User: A tryptophan stands out in this site on a putative restriction endonuclease domain-containing protein from Chondromyces apiculatus. How does the starting minibinder meet it?

Target: METVKHVQQMKLLLDLIEWAFRDRDDVFASGNITIDFSPKQLRRQDFRSPDVFVVLGAAQRPRNSWVVWQEGGKFPDVIVELLSSSTREKDLGPKKDIYQDVFKTPEYYAFDPETEELFGFELVEGRYRKRTPDASGRLWSKALGHHFGIEQGLLRLYTREGLPVPTGMERGLRAEAAERQLTQLGLAVPATG

Starting binder: GKEEKIERLIELGEQMEKVQDEILDVMEETGDVEKAKELMEELESLYLQAKEIEEETENPDIETKQFFIMMAVGYILAKYLYKKFLEEKLQ

This is the structural model for those sequences.
Amino acid sequence: METVKHVQQMKLLLDLIEWAFRDRDDVFASGNITIDFSPKQLRRQDFRSPDVFVVLGAAQRPRNSWVVWQEGGKFPDVIVELLSSSTREKDLGPKKDIYQDVFKTPEYYAFDPETEELFGFELVEGRYRKRTPDASGRLWSKALGHHFGIEQGLLRLYTREGLPVPTGMERGLRAEAAERQLTQLGLAVPATG
Amino acid sequence: GKEEKIERLIELGEQMEKVQDEILDVMEETGDVEKAKELMEELESLYLQAKEIEEETENPDIETKQFFIMMAVGYILAKYLYKKFLEEKLQ
Repeated sequence: METVKHVQQMKLLLDLIEWAFRDRDDVFASGNITIDFSPKQLRRQDFRSPDVFVVLGAAQRPRNSWVVWQEGGKFPDVIVELLSSSTREKDLGPKKDIYQDVFKTPEYYAFDPETEELFGFELVEGRYRKRTPDASGRLWSKALGHHFGIEQGLLRLYTREGLPVPTGMERGLRAEAAERQLTQLGLAVPATG
Repeated sequence: GKEEKIERLIELGEQMEKVQDEILDVMEETGDVEKAKELMEELESLYLQAKEIEEETENPDIETKQFFIMMAVGYILAKYLYKKFLEEKLQ
């Protein structure tokens, strides 16, 4: 069951990924769409799509689902699941096994917005190995070239240098502040595109 | 020709789907290890025939490529489930 907090966290991650990769056209990130892979999606399992996933080397274009055979046999490179009390056991058990053994996804992250627990798993020789956070509590994503970390109860992205990837709100506020400064200095405000 | 190879590939794909369904049914409903093994061998044979056609097809169109990928992924997934089935039976 999706909560408001769950949806907000998912939208935040997608916004941050979109901004982080804005200069590339070969990174596909999405959430809440089906990954179609058959047979009968591991037959009789109530399998739902990952909350957020990223495929590297795939065109950033709209899709109603990720159809593996239409995408050259590609599965996600990064998966992020947002945990809840009702899904935690599945996300850290059977779904993790599917990501490991079937998708062979290099990086799997699970974040619980209520407890603020962040888990990271790296696929090594066919098995997930749990990652250890750094001194700041962050997990380096080799696939994304960014860190995952928690700020004010929210899972966010940070650059290699440790700077936060700005949210849409933060970007807007910075733009407004810059425009006010230009006006105060008597300079032209750039036209919006 | 190329059209004939595509028709054969479609036939193989349909046969594989039926065998895949039967494998899943046997593993879930009866747990009959010998029957599941038989069906997996049949599935592998069908897949190898499809793979040979794919290797012989020059410059396949996008639909043909997608169809072969679907068969290959389907085979890999069935094989994974069969492996898990055998592991459970050996416990």

Model: Binder helix 3 lies against that tryptophan, target Trp69, and against target Phe37, Phe75 and Val102. Acidic residues on binder helix 1 pair with target Lys40, Arg43 and Arg44. All structures and outcomes here are computed predictions, without experimental testing.

User: What does Lys83→Arg do on binder helix 3?

Model: The variant ranks about level with the start, which remains the current lead. Lysine has no steady partner, while arginine forms a salt bridge with target Asp101, apparently adding little.

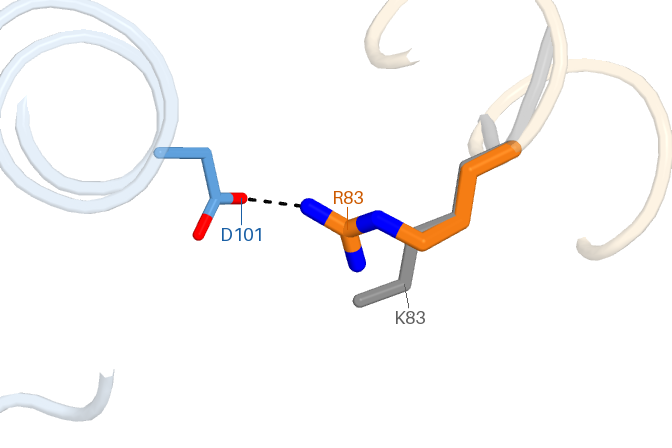
Binder Lys83→Arg beside target Asp101, with the old side chain gray, the new one orange and the target blue. The close-ups each come from a single predicted structure, whose polar contacts are dashed; some don't hold up in repeat predictions, and the text doesn't count them.

User: And Val73→Thr/Tyr80→Leu/Leu90→Asn, on the same helix?

Model: Predicted binding is far weaker. In the start, binder Val73 touches target Phe75, binder Tyr80 rests on target Asp101 and Val102, and binder Leu90 has no lasting contact. The variant cannot be placed reliably, and no single edit can be blamed.

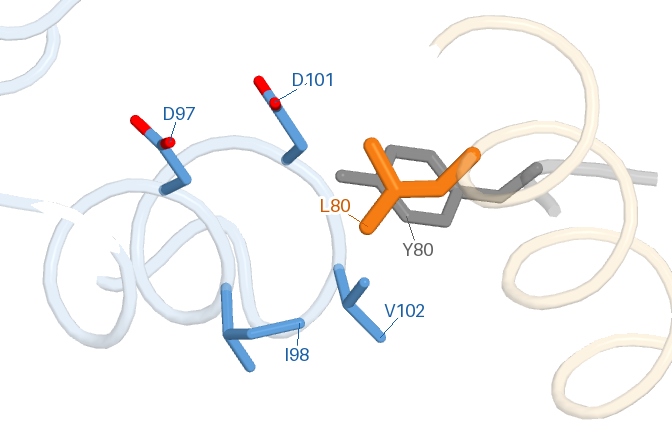
Binder Tyr80→Leu with target Asp97, Ile98, Asp101 and Val102.

User: What about Leu77→Phe, also on helix 3?

Model: The modelled interface improves greatly, making this the current lead. Leucine contacts target Phe37 and Val102; phenylalanine keeps Phe37 and exchanges Val102 for Lys40, Gln41 and Asp46. The broad aromatic ring probably fills this space more fully.

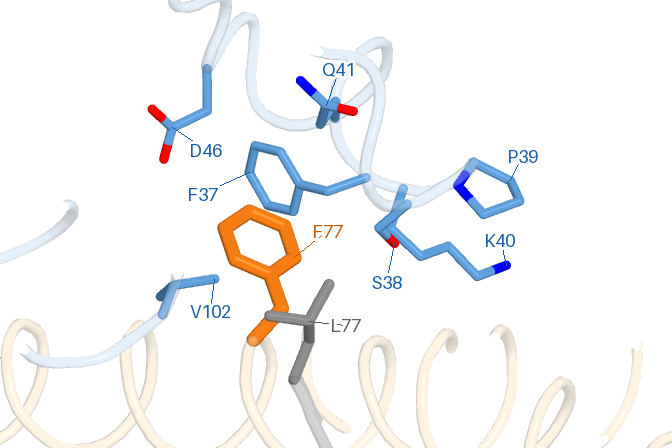
Binder Leu77→Phe among target Phe37, Lys40, Gln41, Asp46 and Val102.

User: How does Glu17→Gln on helix 1 fare?

Model: Predicted affinity decreases sharply. Glutamate forms a salt bridge with target Lys40, whereas neutral glutamine only grazes target Leu42, and the binder sits differently. Since the side chains are similar in size, the negative charge likely helps position the helix.

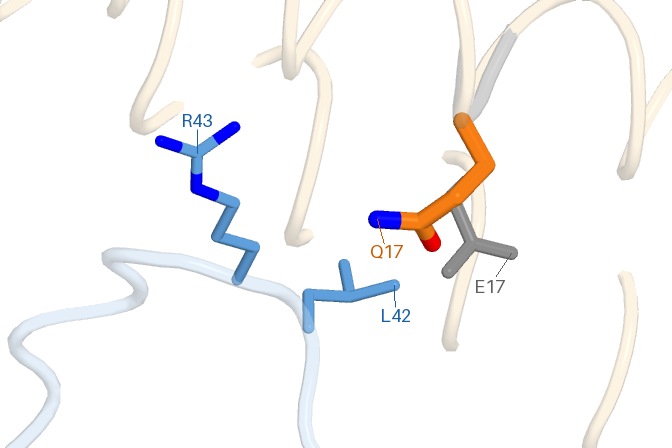
Binder Glu17→Gln near target Leu42 and Arg43, with the old binder overlaid on the new pose.

User: What happens with Leu81→Glu on helix 3?

Model: It ranks far lower than the current lead. Leucine lies against target Arg44, but glutamate finds no stable partner despite its complementary charge. The binder shifts, gaining contacts that include a salt bridge from its Glu54 to target Lys104, while its Asp21 loses target Lys40 and its Leu24 and Asp25 lose target Arg43. Nonpolar packing against the arginine seems to suit this spot.

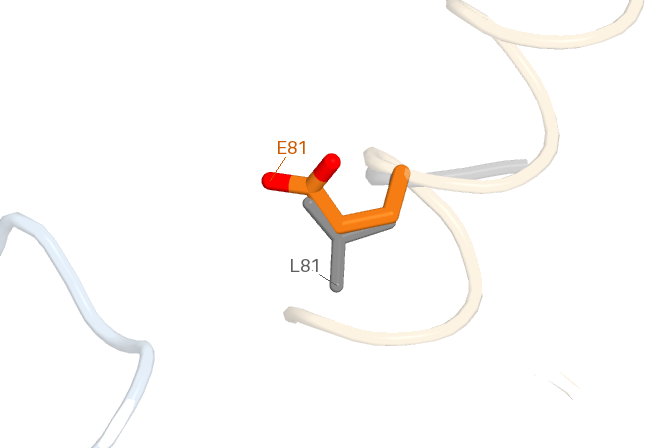
Binder Leu81→Glu, with no target residue near enough to draw.

User: And Met70→Arg, on that helix too?

Model: This edit is predicted to diminish binding greatly. Methionine nestles against target Pro39 and Trp69, whereas arginine lands against target Lys40, where like charges probably repel. The pose shifts: binder Asp21 loses its bridge to Lys40, and binder Ile69 slides from target Gly72 and Gly73 to Phe37 and Phe75.

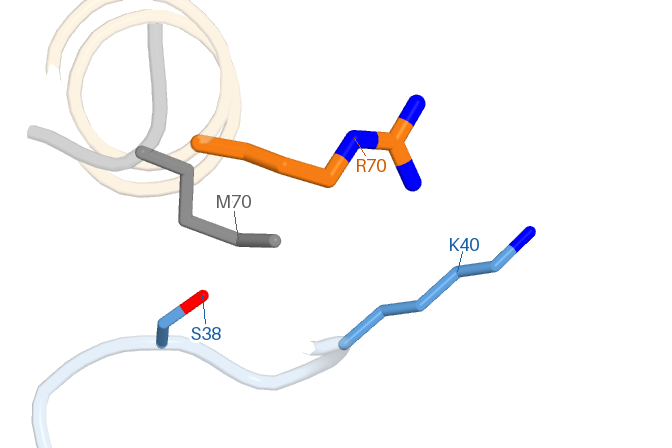
Binder Met70→Arg beside target Ser38 and Lys40.

User: What about Gln20→Glu/Met70→Arg/Phe77→Leu, spanning helices 1 and 3?

Model: The modelled interface deteriorates badly. Binder position 20 loses its faint touch on target Lys40, position 70 keeps target Trp69 but loses Pro39, and position 77 retains only target Phe37. Binder Glu17 also loses its bridge to Lys40. Arg70 and Leu77 each fare poorly in separate comparisons, so both plausibly contribute; the effect of Glu20 is unresolved.

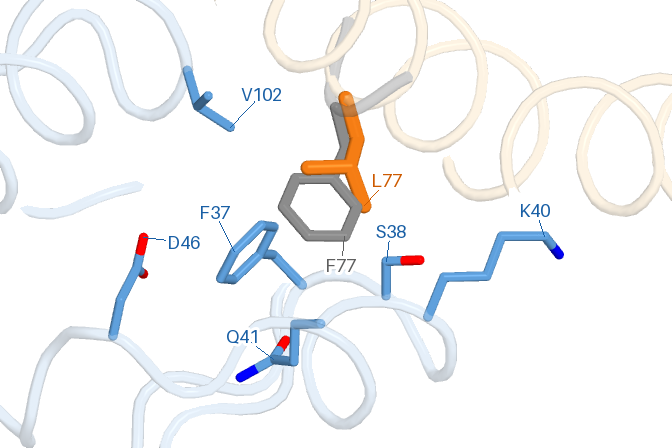
Binder Phe77→Leu among target Phe37, Lys40, Gln41, Asp46 and Val102.

User: How does Ile69→Met on helix 3 compare?

Model: Predicted binding is weaker. Isoleucine fits against target Trp69, Gly72 and Gly73; methionine meets target Phe37, Phe75 and Val102 in a different pose. A compact, branched side chain may suit the glycine loop better than a long, flexible one.

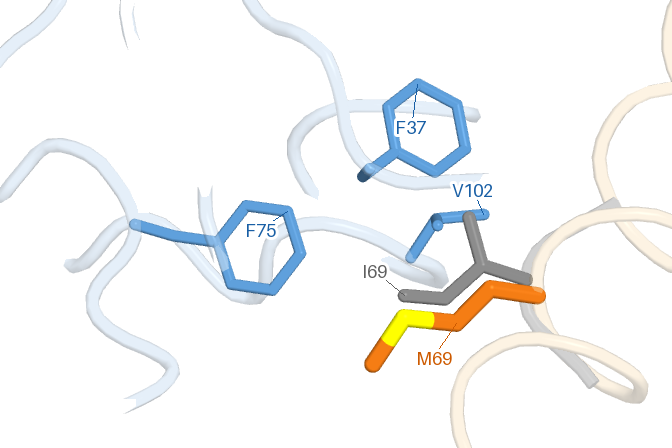
Binder Ile69→Met with target Phe37, Phe75 and Val102.

User: And Met70→Leu, next door?

Model: Predicted affinity decreases steeply. Leucine contacts target Lys40 and Leu42 instead of Pro39 and Trp69. As with Met70→Arg alone, the binder shifts, its Ile69 leaves the glycine loop and its Asp21 parts from Lys40. Hydrophobicity alone seems insufficient, and methionine's unbranched reach probably matters.

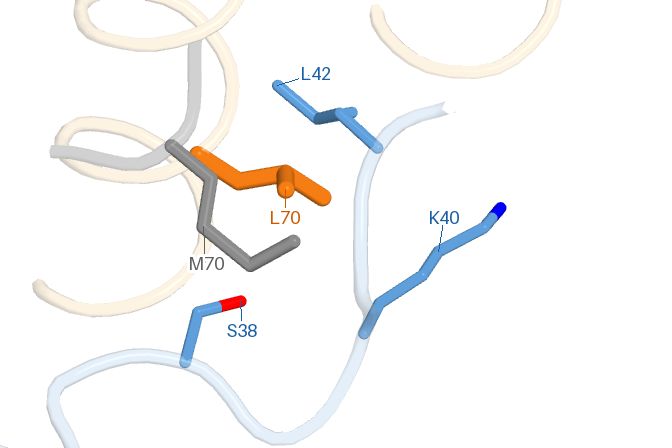
Binder Met70→Leu near target Ser38, Lys40 and Leu42.

User: What does Ile76→Arg do on helix 3?

Model: It is predicted to boost binding, and joins Phe77 in the current lead. Isoleucine simply touches target Val102. Arginine keeps that contact, donates a hydrogen bond to the Val102 backbone and reaches target Lys104, which may explain the gain in this setting.

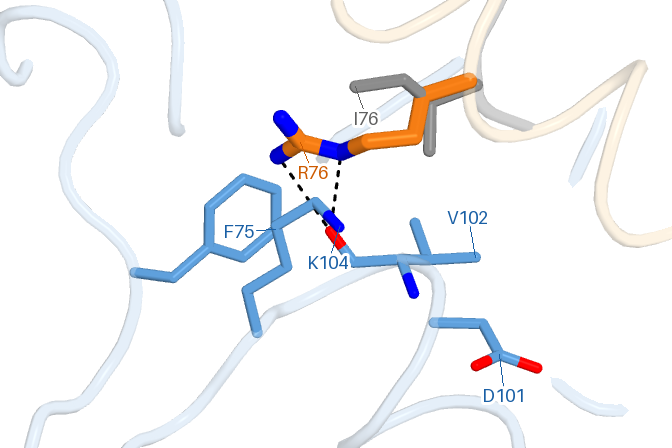
Binder Ile76→Arg with target Phe75, Asp101, Val102 and Lys104.

User: What comes of Glu17→Asp/Asp61→Pro/Val73→Asn, in helix 1, a loop and helix 3 respectively?

Model: The variant ranks higher and becomes the current lead. Binder Glu17 only brushes target Lys40 in the preceding lead, while the shorter Asp17 forms a salt bridge with it. Binder Asn73 keeps valine's contacts with target Phe37 and Phe75 and adds a hydrogen bond to the Phe37 backbone. Position 61 has no steady target contact either way. The polar contacts may help, but no edit can be credited separately.

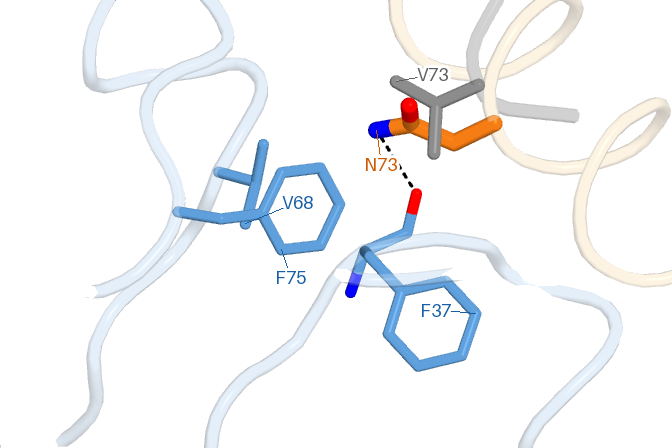
Binder Val73→Asn among target Phe37, Val68 and Phe75.

User: How about Leu24→Trp on helix 1?

Model: The modelled interface deteriorates. Leucine lies against target Lys40, Arg43 and Arg44, and tryptophan gives up Lys40. Target Arg43 also loses a backbone hydrogen bond with binder Asp21 and a salt bridge with binder Glu28. The bulky ring may crowd this patch.

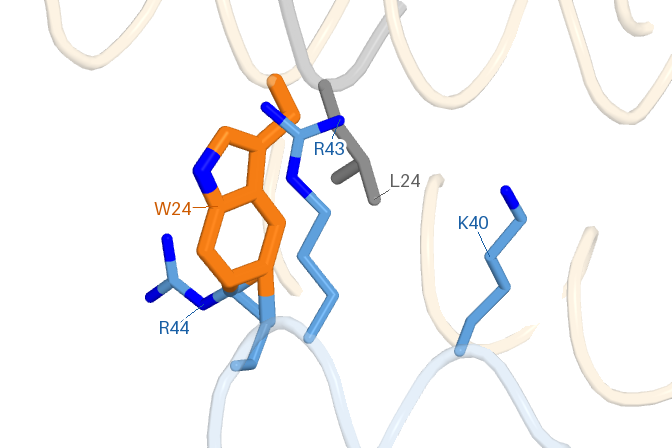
Binder Leu24→Trp beside target Lys40, Arg43 and Arg44.

User: What if Arg76→Ile restores the earlier residue on helix 3?

Model: Predicted binding is essentially unchanged, and the current lead keeps arginine. Here arginine hydrogen-bonds to the backbone of target Val102 and Phe103 but sits near the like charge of Lys104; isoleucine just touches Val102. Arginine's earlier advantage seems to depend on the surrounding sequence, with repulsion perhaps offsetting its bonds here.

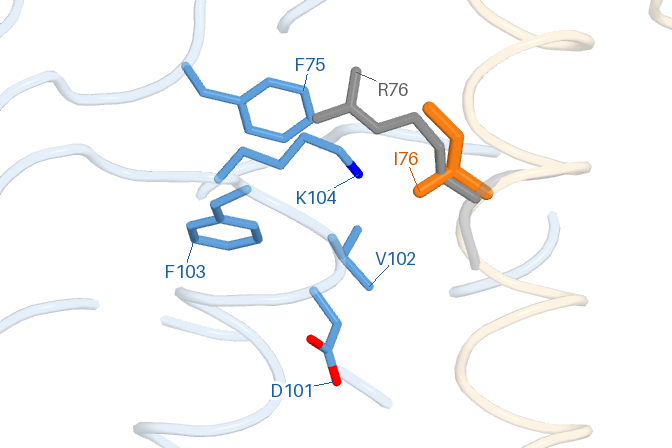
Binder Arg76→Ile with target Val102, Phe103 and Lys104.

User: And Glu28→Gln on helix 1?

Model: The ranking hardly moves, so Glu28 stays. Its salt bridges with target Arg43 and Arg44 give way to a glancing contact with Arg43. The contacts do not explain why this costs so little.

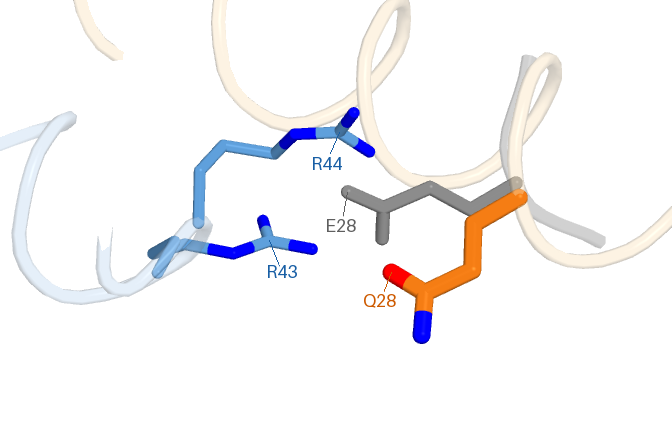
Binder Glu28→Gln near target Arg43 and Arg44.

User: What does Leu24→Glu do on the same helix?

Model: Predicted affinity holds roughly steady, and Leu24 is retained. Glutamate gives up leucine's packing against target Lys40 and Arg43 but stays on Arg44, adding a salt bridge. Target Arg43 loses its bonds to binder Asp21 and Asp25 and pairs with binder Asp17, so gains and losses may cancel.

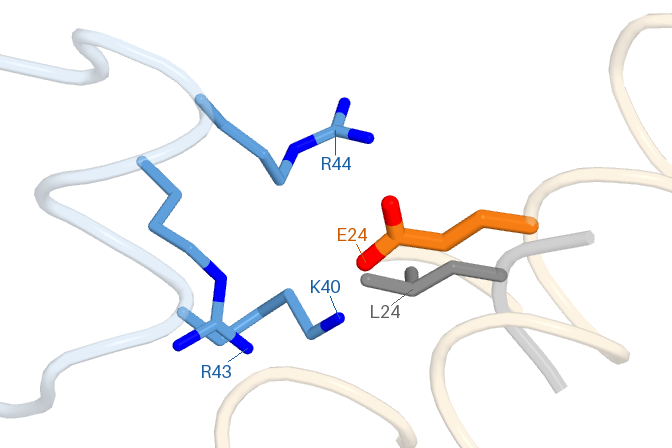
Binder Leu24→Glu beside target Lys40, Arg43 and Arg44.

User: Which design ranks highest overall?

Model: The one carrying Glu17→Asp/Asp61→Pro/Val73→Asn/Ile76→Arg/Leu77→Phe. It ranks far higher than the start, with a confidently modelled interface.

Its sequence: GKEEKIERLIELGEQMDKVQDEILDVMEETGDVEKAKELMEELESLYLQAKEIEEETENPPIETKQFFIMMANGYRFAKYLYKKFLEEKLQ

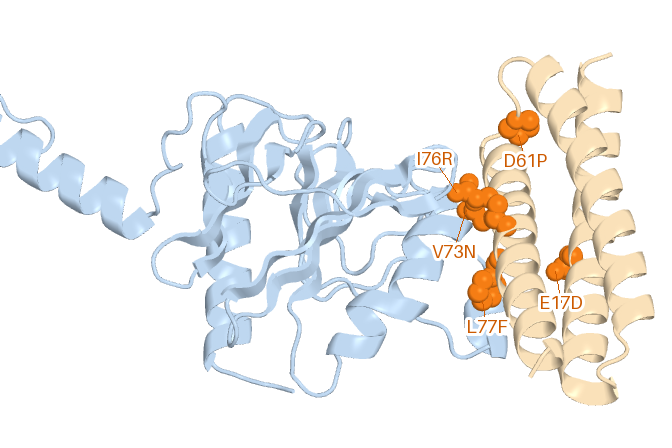
The whole final complex, with the target pale blue, the binder pale orange and side chains that differ from the start as orange spheres.

User: What does this target want from a binder?

Model: The predictions favor closely fitted nonpolar side chains on binder helix 3. The clearest gain is an aromatic ring at position 77, against target Phe37, Lys40 and Asp46. They also favor binder Ile69 on target Trp69 and the glycine loop, binder Met70 on target Pro39 and Trp69, and binder Leu81 on target Arg44. Binder Tyr80 covers target Asp97, Ile98 and Val102, and binder Asn73 bonds to the target backbone, though neither is assessed alone. At position 76, arginine helps in one setting and ties with isoleucine in another.

On helix 1, they favor an acidic face toward target Lys40, Arg43 and Arg44, particularly an acid at binder position 17, with Asp21 and Asp25 supplying further salt bridges. Position 28 tolerates glutamine, and position 24 accepts leucine or glutamate.

They disfavor glutamine at binder position 17, tryptophan at 24, methionine at 69, arginine or leucine at 70 and glutamate at 81. Even a conservative swap can move the whole binder, and an added salt bridge need not raise predicted affinity.